The starting design was a 75-residue minibinder modelled against a macro domain-containing protein from Qingdaovirus.

Target sequence: MSIRIVKGDAITALLNGDIDYLVHQTNAVGGFGSGIAGQIRKRIPQAYQAYKDNYDFWINQGYDNIPLGNISTGGNVIHLHSQLNYGRSGKRYTNYGAMANGFNYLPEVLYDMDESPEDIVIGLPYLMGCGLGGGDWNIVYELIEQCLAPNVKEVIIYQL

Starting binder: KENIIELQLSPESAKKLLKDEDFREETFLEDYELVKDENGKPILRITIRKAKPEDYKESKKKYDEALKEVEEYLK

Predicted complex (target, then binder):
């Protein structure tokens, strides 16, 4: 297992086969337009469709939102539902507990997709959850380092 | 398999997480220990799991106790 930060575009890396899956933080209320999510929606529309289908599933089950800490996948993109709402108010929307729980759950999701997590390279964006989500990168990095990286072959953090 | 997460946090990160209502709501603190790493730097080791609805009262107590210990150390 290892973790490194490189310059590059995580979506391009996924499309080029440099990483097996791209993980990013998503809200739980059906939004998919800001930050890297907007670029994913544009460049990998099936990833957005999977997010929308998962959201619709939970709403149709009578929930107000996707349960925090859950994961959905499409187009080799992994949606970590680690914030409830979104906004530009300056408050923190990133839920560190949901993020930790989601990272811990990810190996089961990979097994369900017939992957061996020890063979999987995960990419994710630098400052994930820290822009509009308002998270503290020091905390988010500690969660990535301790809850995600030990369970997969490699984590590559992409800084534009 | 148990959904146990082990974290080793700097005191600064520990203080922030232990008082964070979202973190406390989503996780249950099984155990904590304030120790020094191999370089003599203080760290808080915590063992957490996903919270269950019935955990509310005990979770608040455990997080309040851990936060108090970290805050006292940082004084």
């Amino acid at each position: 297992m290892s973790i490194r930060i490189v310059k590059g575009d995580a979506i391009t890396a996924l499309l080029n086969g440099d990483i097996d899956y791209l993980v990013h933080q998503t809200n739980a209320v059906g939004g998919f337009g800001s930050g890297i999510a907007g670029q994913i929606r544009k460049r990998i529309p099936q990833a957005y469709q999977a997010y929308k289908d998962n959201y619709d599933f939970w709403i149709n089950q009578g929930y107000d939102n996707i349960p925090l800490g859950n994961i959905s996948t499409g187009g080799n993109v992994i949606h970590l539902h680690s914030q409830l709402n979104y906004g530009r108010s300056g408050k923190r929307y990133t839920n560190y507990g949901a993020m930790a729980n989601g990272f811990n759950y990810l190996p089961e999701v990979l097994y369900d997709m017939d992957e061996s997590p020890e063979d999987i390279v995960i990419g994710l964006p630098y400052l994930m959850g820290c822009g509009l989500g308002g998270g503290d990168w020091n905390i988010v990095y500690e969660l990535i380092e301790q809850c995600l990286a030990p369970n997969v072959k490699e984590v590559i953090i992409y800084q534009l | 398999k148990e959904n146990i997460i082990e974290l080793q946090l700097s005191p600064e990160s520990a203080k922030k997480l232990l008082k964070d209502e979202d973190f406390r709501e989503e996780t249950f603190l099984e155990d904590y220990e304030l120790v020094k790493d191999e370089n003599g730097k203080p760290i808080l080791r915590i063992t957490i799991r996903k919270a269950k609805p019935e955990d509310y009262k005990e979770s608040k107590k455990k997080y309040d106790e851990a936060l108090k210990e970290v805050e006292e150390y940082l004084k």

All structures and outcomes here were computed, not measured.

The binder's first strand lay against target helices, with Ile5 on target Ala100 and Asn104, Leu7 on target Leu143 and Gln146, and the Gln8 backbone hydrogen-bonded to that same glutamine. From its first helix, Ser13 hydrogen-bonded to target Glu142, Lys16 paired with target Asp136, and Leu17 rested on target Tyr96 and Ile139. Binder Asp20 and Asp22 formed salt bridges with target Arg92, while binder Phe23, Glu26 and Lys50 covered the target surface around Tyr96, Gly97 and Asn101.

Each round made replacements in the best binder so far, the template, and was compared with it.

## Round 1: Positions 7, 9 and 20

Together, Leu7→Val, Leu9→Met and Asp20→Trp seemed to hurt predicted binding badly. The variant could not be placed reliably on the target, so its contacts were unknown. Tryptophan cannot reproduce a salt bridge to target Arg92, and valine has less reach toward target Leu143, but no single replacement could be blamed. The template stayed.

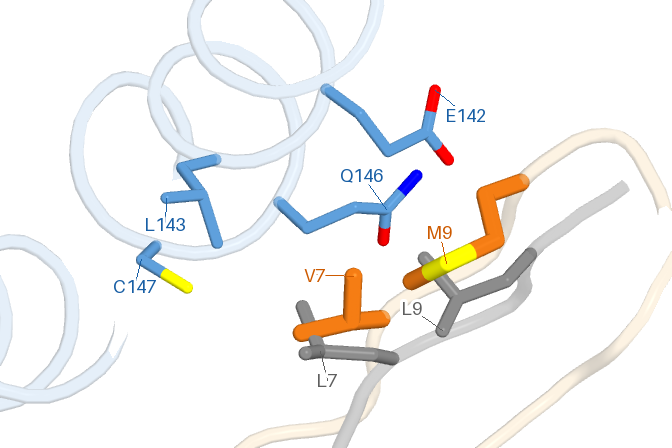
Leu7→Val and Leu9→Met near target Glu142, Leu143, Gln146 and Cys147, with old side chains gray, new ones orange and target residues blue. Each close-up shows one of several predicted models, with close polar atoms joined by dashes; some don't hold up in repeat predictions, and the text doesn't count them.

## Round 2: Positions 4, 26 and 50

The Ile4→Lys, Glu26→Asp and Lys50→Tyr variant was predicted to bind far worse and was discarded. Binder Glu26 had touched target Gly97 and made a backbone hydrogen bond to target Asn101; the shorter aspartate bonded to target Asn95 instead. Binder Tyr50 kept contact with Asn101 and added a hydrogen bond, while Lys4 found no steady partner. The changes at position 26 may have outweighed the new bonds.

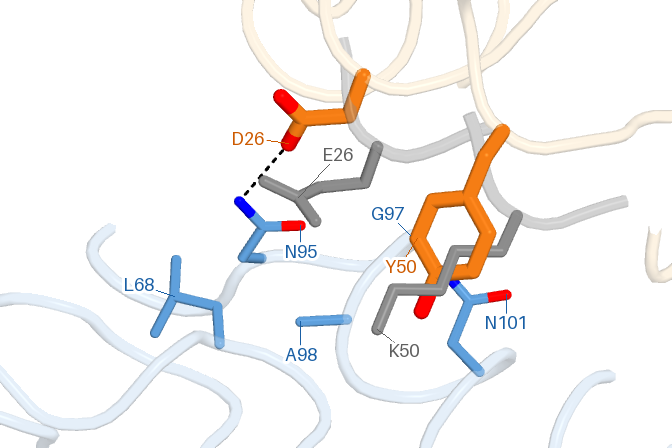
Glu26→Asp and Lys50→Tyr near target Asn95, Gly97 and Asn101.

## Round 3: Position 27

The Thr27→Val variant was expected to keep roughly the template's affinity and was not adopted. Threonine had only grazed target Gly97 and Asn101. Valine, with a methyl in place of the hydroxyl, settled against Gly97, while binder Dsp22's contact with target Asn95 disappeared.

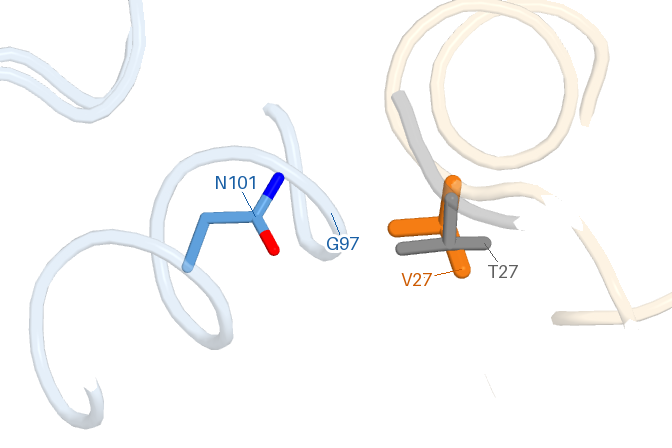
Thr27→Val beside target Gly97 and Asn101.

## Round 4: Position 20

Asp20→Lys was worth a look, because it severely impaired predicted binding. The salt bridge to target Arg92 gave way to a positive side chain pressed against a positive partner, and binder Leu17 lost contact with target Ile139. Trading attraction for repulsion was the likely cause. The template kept its aspartate.

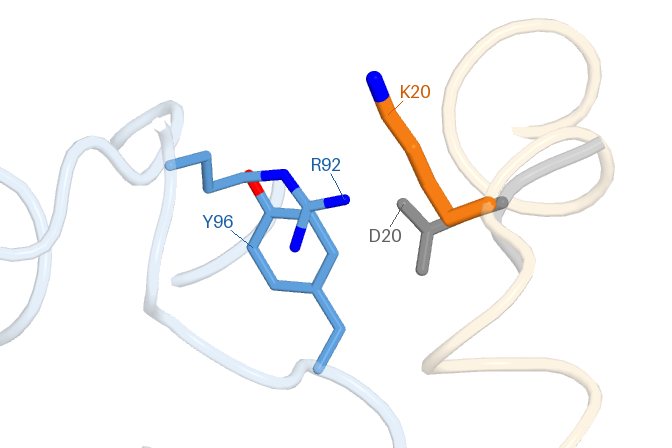
Asp20→Lys beside target Arg92 and Tyr96.

## Round 5: Positions 8, 13 and 56

The combination of Gln8→Asn, Ser13→Thr and Tyr56→Arg seemed to help predicted binding and became the template. Binder Thr13 kept serine's hydrogen bond to target Glu142 and, having an extra methyl, also packed against it. Binder Asn8 preserved the backbone bond to target Gln146, and position 56 had no steady contact before or after. Threonine offered a plausible explanation, though it was never tested alone.

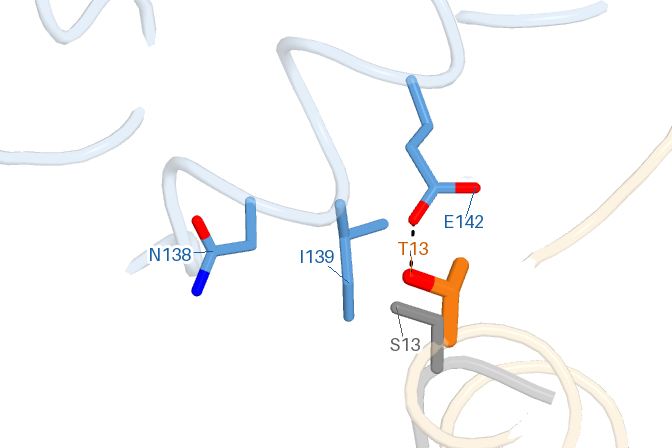
Ser13→Thr near target Asn138, Ile139 and Glu142.

## Round 6: Position 30

The Glu30→Leu variant was modelled as binding about the same, so the template stood. Neither side chain steadily touched the target from this spot on the binder's second strand, which probably explains why removing a charge mattered so little.

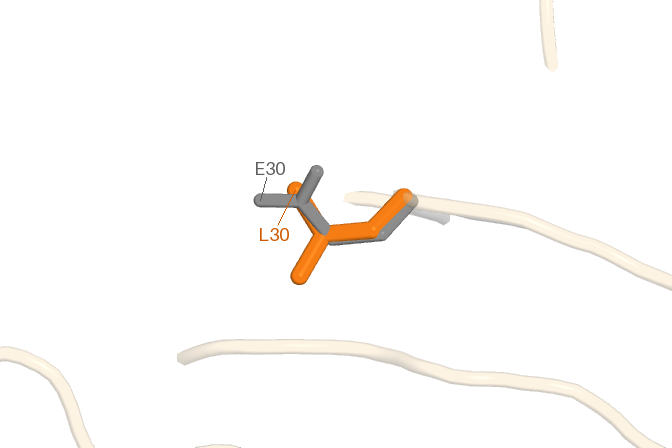
Glu30→Leu, with no target residue near enough to be drawn.

## Round 7: Position 26

The Glu26→Asn variant was expected to lose affinity and was set aside. In this template, the glutamate reached target Leu68 as well as Gly97. The shorter asparagine retained Gly97 and the backbone bond to target Asn101 but missed Leu68, and binder Thr27 came away from Gly97. Reduced packing may have accounted for the loss.

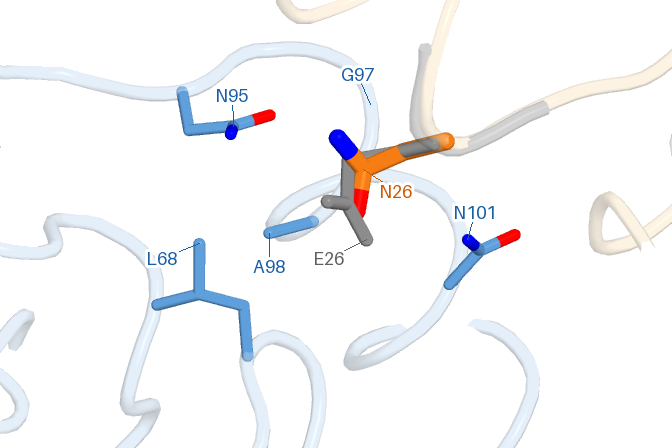
Glu26→Asn near target Leu68, Gly97 and Asn101.

## Round 8: Positions 4, 8 and 22

Ile4→Val, Asn8→Asp and Asp22→Pro deserved attention, because together they hardly moved predicted binding. Binder position 4 still only brushed target Asn104, and position 8 kept its backbone bond to target Gln146. Proline gave up the salt bridge to target Arg92 but stayed against target Asn95 and gained a backbone hydrogen bond there. That bridge thus appeared replaceable, at least with binder Asp20 present. The template was unchanged.

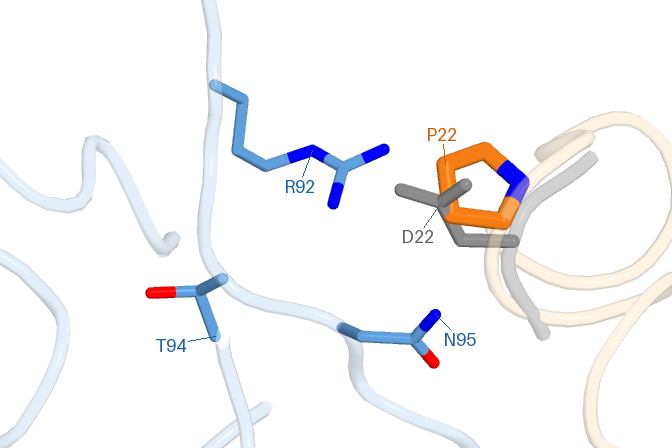
Asp22→Pro beside target Arg92, Thr94 and Asn95.

## Round 9: Positions 17, 20 and 26

Leu17→Val, Asp20→Glu and Glu26→Arg seemed to hurt modelled binding greatly and were dropped. The smaller binder Val17 lost target Tyr96, which binder Glu20 now touched while still pairing with target Arg92. Binder Arg26 added contact with target Ala98, but among other rearrangements, binder Thr13 lost its hold on target Glu142. A less well seated first helix may have cost more than the new contacts supplied.

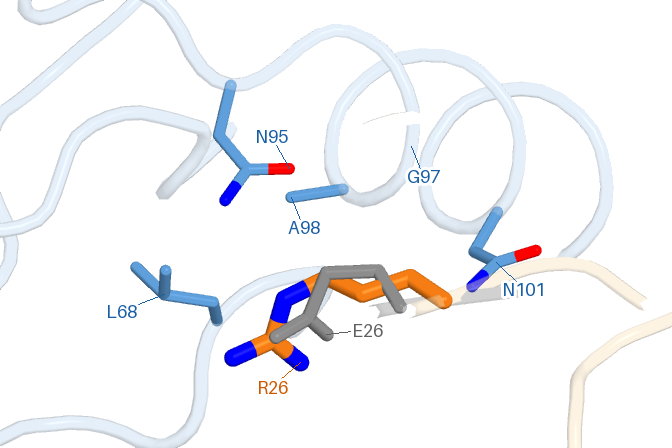
Glu26→Arg near target Leu68, Gly97, Ala98 and Asn101.

## Round 10: Positions 5 and 27

With Ile5→Leu and Thr27→Val, the design was predicted to bind better, and both entered the template. Binder Leu5 stayed on target Asn104 and exchanged target Ala100 for Cys147, while Val27 touched target Gly97 as threonine had. Binder Asn3 gained a backbone hydrogen bond to Asn104, and binder Glu26 left target Leu68. Valine alone had been neutral on an earlier template, so the gain might have come from leucine or from the pairing.

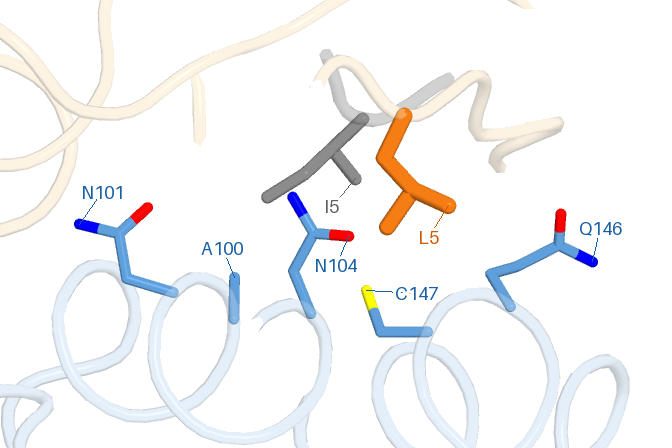
Ile5→Leu near target Ala100, Asn104 and Cys147.

## Round 11: Positions 7 and 27

The Leu7→Met and Val27→Tyr variant was expected to lose much affinity and was rejected. Methionine kept leucine's contacts with target Gln146 and Cys147. Tyrosine made hydrogen bonds to the backbone of target Gly97 and Asn101, but binder Glu26 and Lys50 lost their contacts with Asn101, and binder Asn3 its bond to target Asn104. The large ring may have crowded out its neighbours, although methionine could have contributed.

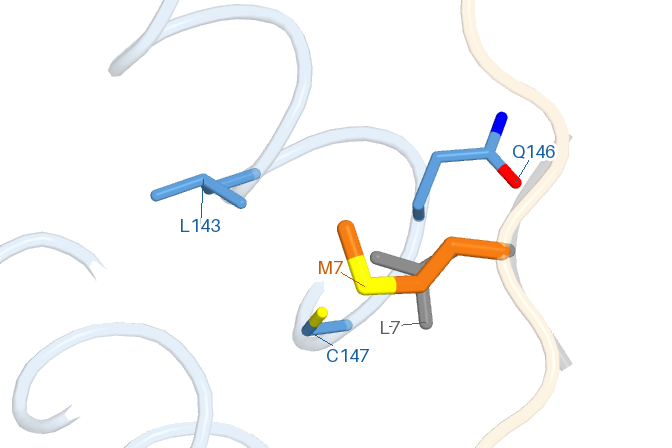
Leu7→Met beside target Leu143, Gln146 and Cys147.

## Round 12: Position 7

Leu7→Ile was worth a look, because it improved predicted binding, and it joined the template. Both isomers lay against target Gln146 and Cys147, so the contacts did not explain the gain. Isoleucine branches nearer the backbone and generally favors strands, which may have steadied this part of the binder.

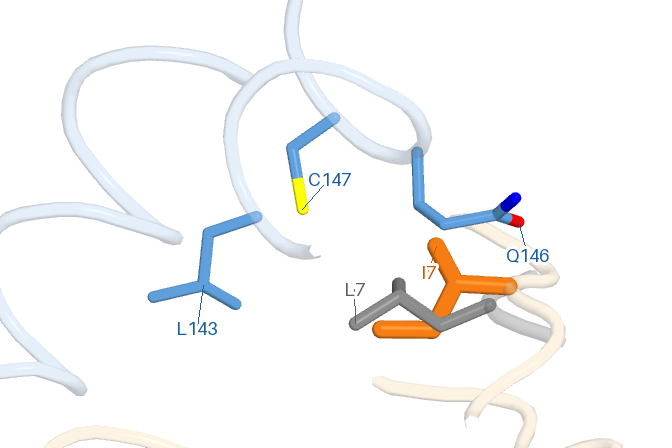
Leu7→Ile beside target Leu143, Gln146 and Cys147.

## Round 13: Positions 26, 28 and 30

Glu26→Asn, Phe28→Tyr and Glu30→Leu seemed to do little to predicted binding and were not kept. Binder positions 28 and 30 had no steady target partners, and Asn26 preserved the contacts with target Gly97 and Asn101. Unlike in round 7, the template's glutamate had no contact with target Leu68 to lose, which may explain why asparagine was now tolerated.

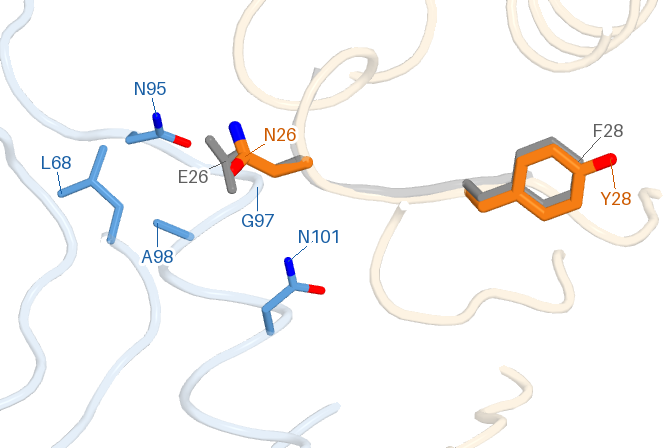
Glu26→Asn and Phe28→Tyr, with target Leu68, Gly97 and Asn101.

## Round 14: Positions 17 and 20

The Leu17→Ile and Asp20→Glu variant was computed to bind worse, leaving the template in place. Binder Ile17 kept target Tyr96 but traded target Ile139 for Leu143, while Glu20 maintained the bridge to target Arg92. As in round 9, position 17 no longer spanned Tyr96 and Ile139. Both rounds also lengthened the acid at position 20, so the effects could not be separated.

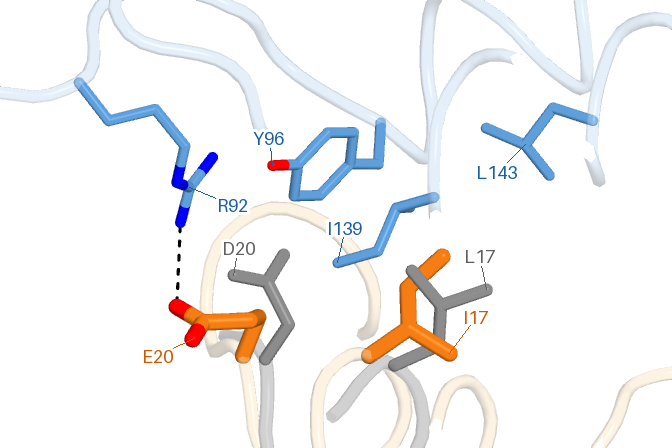
Leu17→Ile and Asp20→Glu near target Arg92, Tyr96, Ile139 and Leu143.

## Round 15: Position 5

The Leu5→Asp variant was expected to retain about the same affinity, and the template kept leucine. Aspartate still touched target Asn104 but lost target Cys147, and binder Asn3 lost its backbone bond to Asn104. These contacts, gained in round 10, therefore looked dispensable and were a doubtful explanation for that round's improvement.

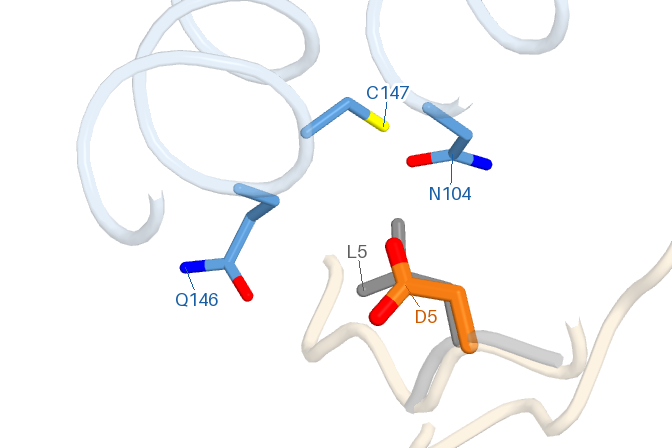
Leu5→Asp near target Asn104, Gln146 and Cys147.

## Round 16: Positions 8 and 27

Asn8→Thr with Val27→His deserved attention, because the pair sharply impaired predicted binding. Binder Thr8 touched target Gln146 without the former backbone hydrogen bond, while His27 remained on target Gly97. The binder shifted, and its Ile7 left Gln146 and met target Ala100. Either the lost bond or, as suspected in round 11, a ring at position 27 could have been responsible. Neither replacement was kept.

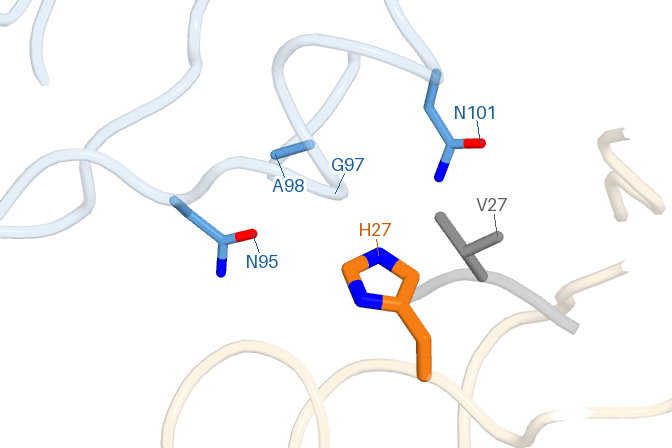
Val27→His near target Asn95, Gly97, Ala98 and Asn101.

## Round 17: Positions 9 and 26

Leu9→Phe with Glu26→Gln seemed to hurt predicted binding and was not adopted. Binder Leu9 had scarcely reached target Glu142, whereas phenylalanine pressed against it and target Leu143. Binder Gln26 kept the contacts with target Gly97 and Asn101. The contacts alone did not explain the decline; added bulk or the lost charge might have mattered.

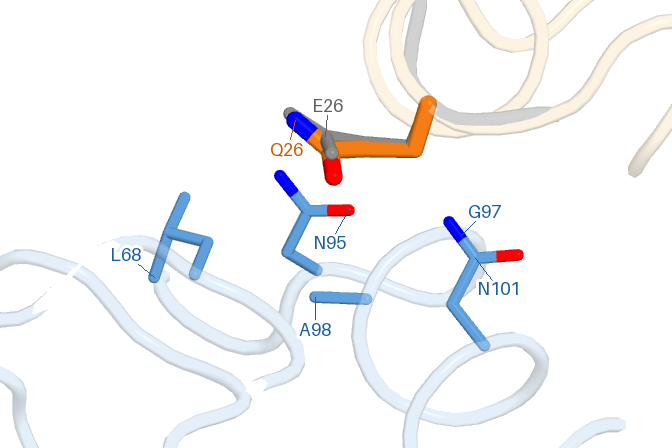
Glu26→Gln near target Leu68, Gly97 and Asn101.

## The final design

The best design came from round 12 and carried Ile5→Leu, Leu7→Ile, Gln8→Asn, Ser13→Thr, Thr27→Val and Tyr56→Arg. It was predicted to bind far better than the start, with a confidently modelled interface.

Final binder: KENILEINLSPETAKKLLKDEDFREEVFLEDYELVKDENGKPILRITIRKAKPEDRKESKKKYDEALKEVEEYLK

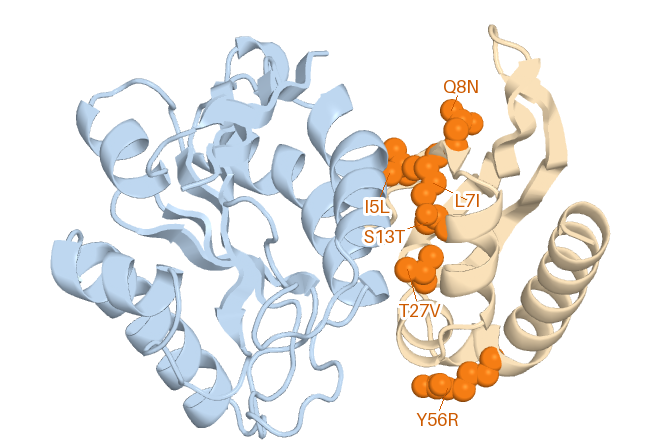
The final complex, with the target pale blue, the binder pale orange and side chains that differ from the start as orange spheres.

## What the target wanted

Along the binder's first strand, the predictions favored isoleucine at position 7 against target Gln146 and Cys147, and a backbone hydrogen bond from position 8 to Gln146, which glutamine, asparagine and aspartate all supported. Position 5 accepted leucine or aspartate.

In and just after the first helix, the favored arrangement had binder Thr13 on target Glu142, Lys16 paired with target Asp136, Leu17 spanning target Tyr96 and Ile139, and Asp20 facing target Arg92. The acid at binder position 22 appeared less necessary. Around target Gly97 and Asn101, the predictions favored a compact valine or threonine at binder position 27 and a backbone bond from position 26, where no variant replacing glutamate did better. Binder Phe23 on target Tyr96, and binder Lys1 and Asn3 on target Glu108, also belonged to the final interface but, like Lys16, were never varied.

The clearest thing to avoid was a positive charge at binder position 20. Rings at positions 9 and 27, and valine or isoleucine at 17, also appeared in designs with weaker predicted binding, though only alongside other replacements. Across the interface, the predictions favored small adjustments of shape that left the existing hydrogen bonds in place.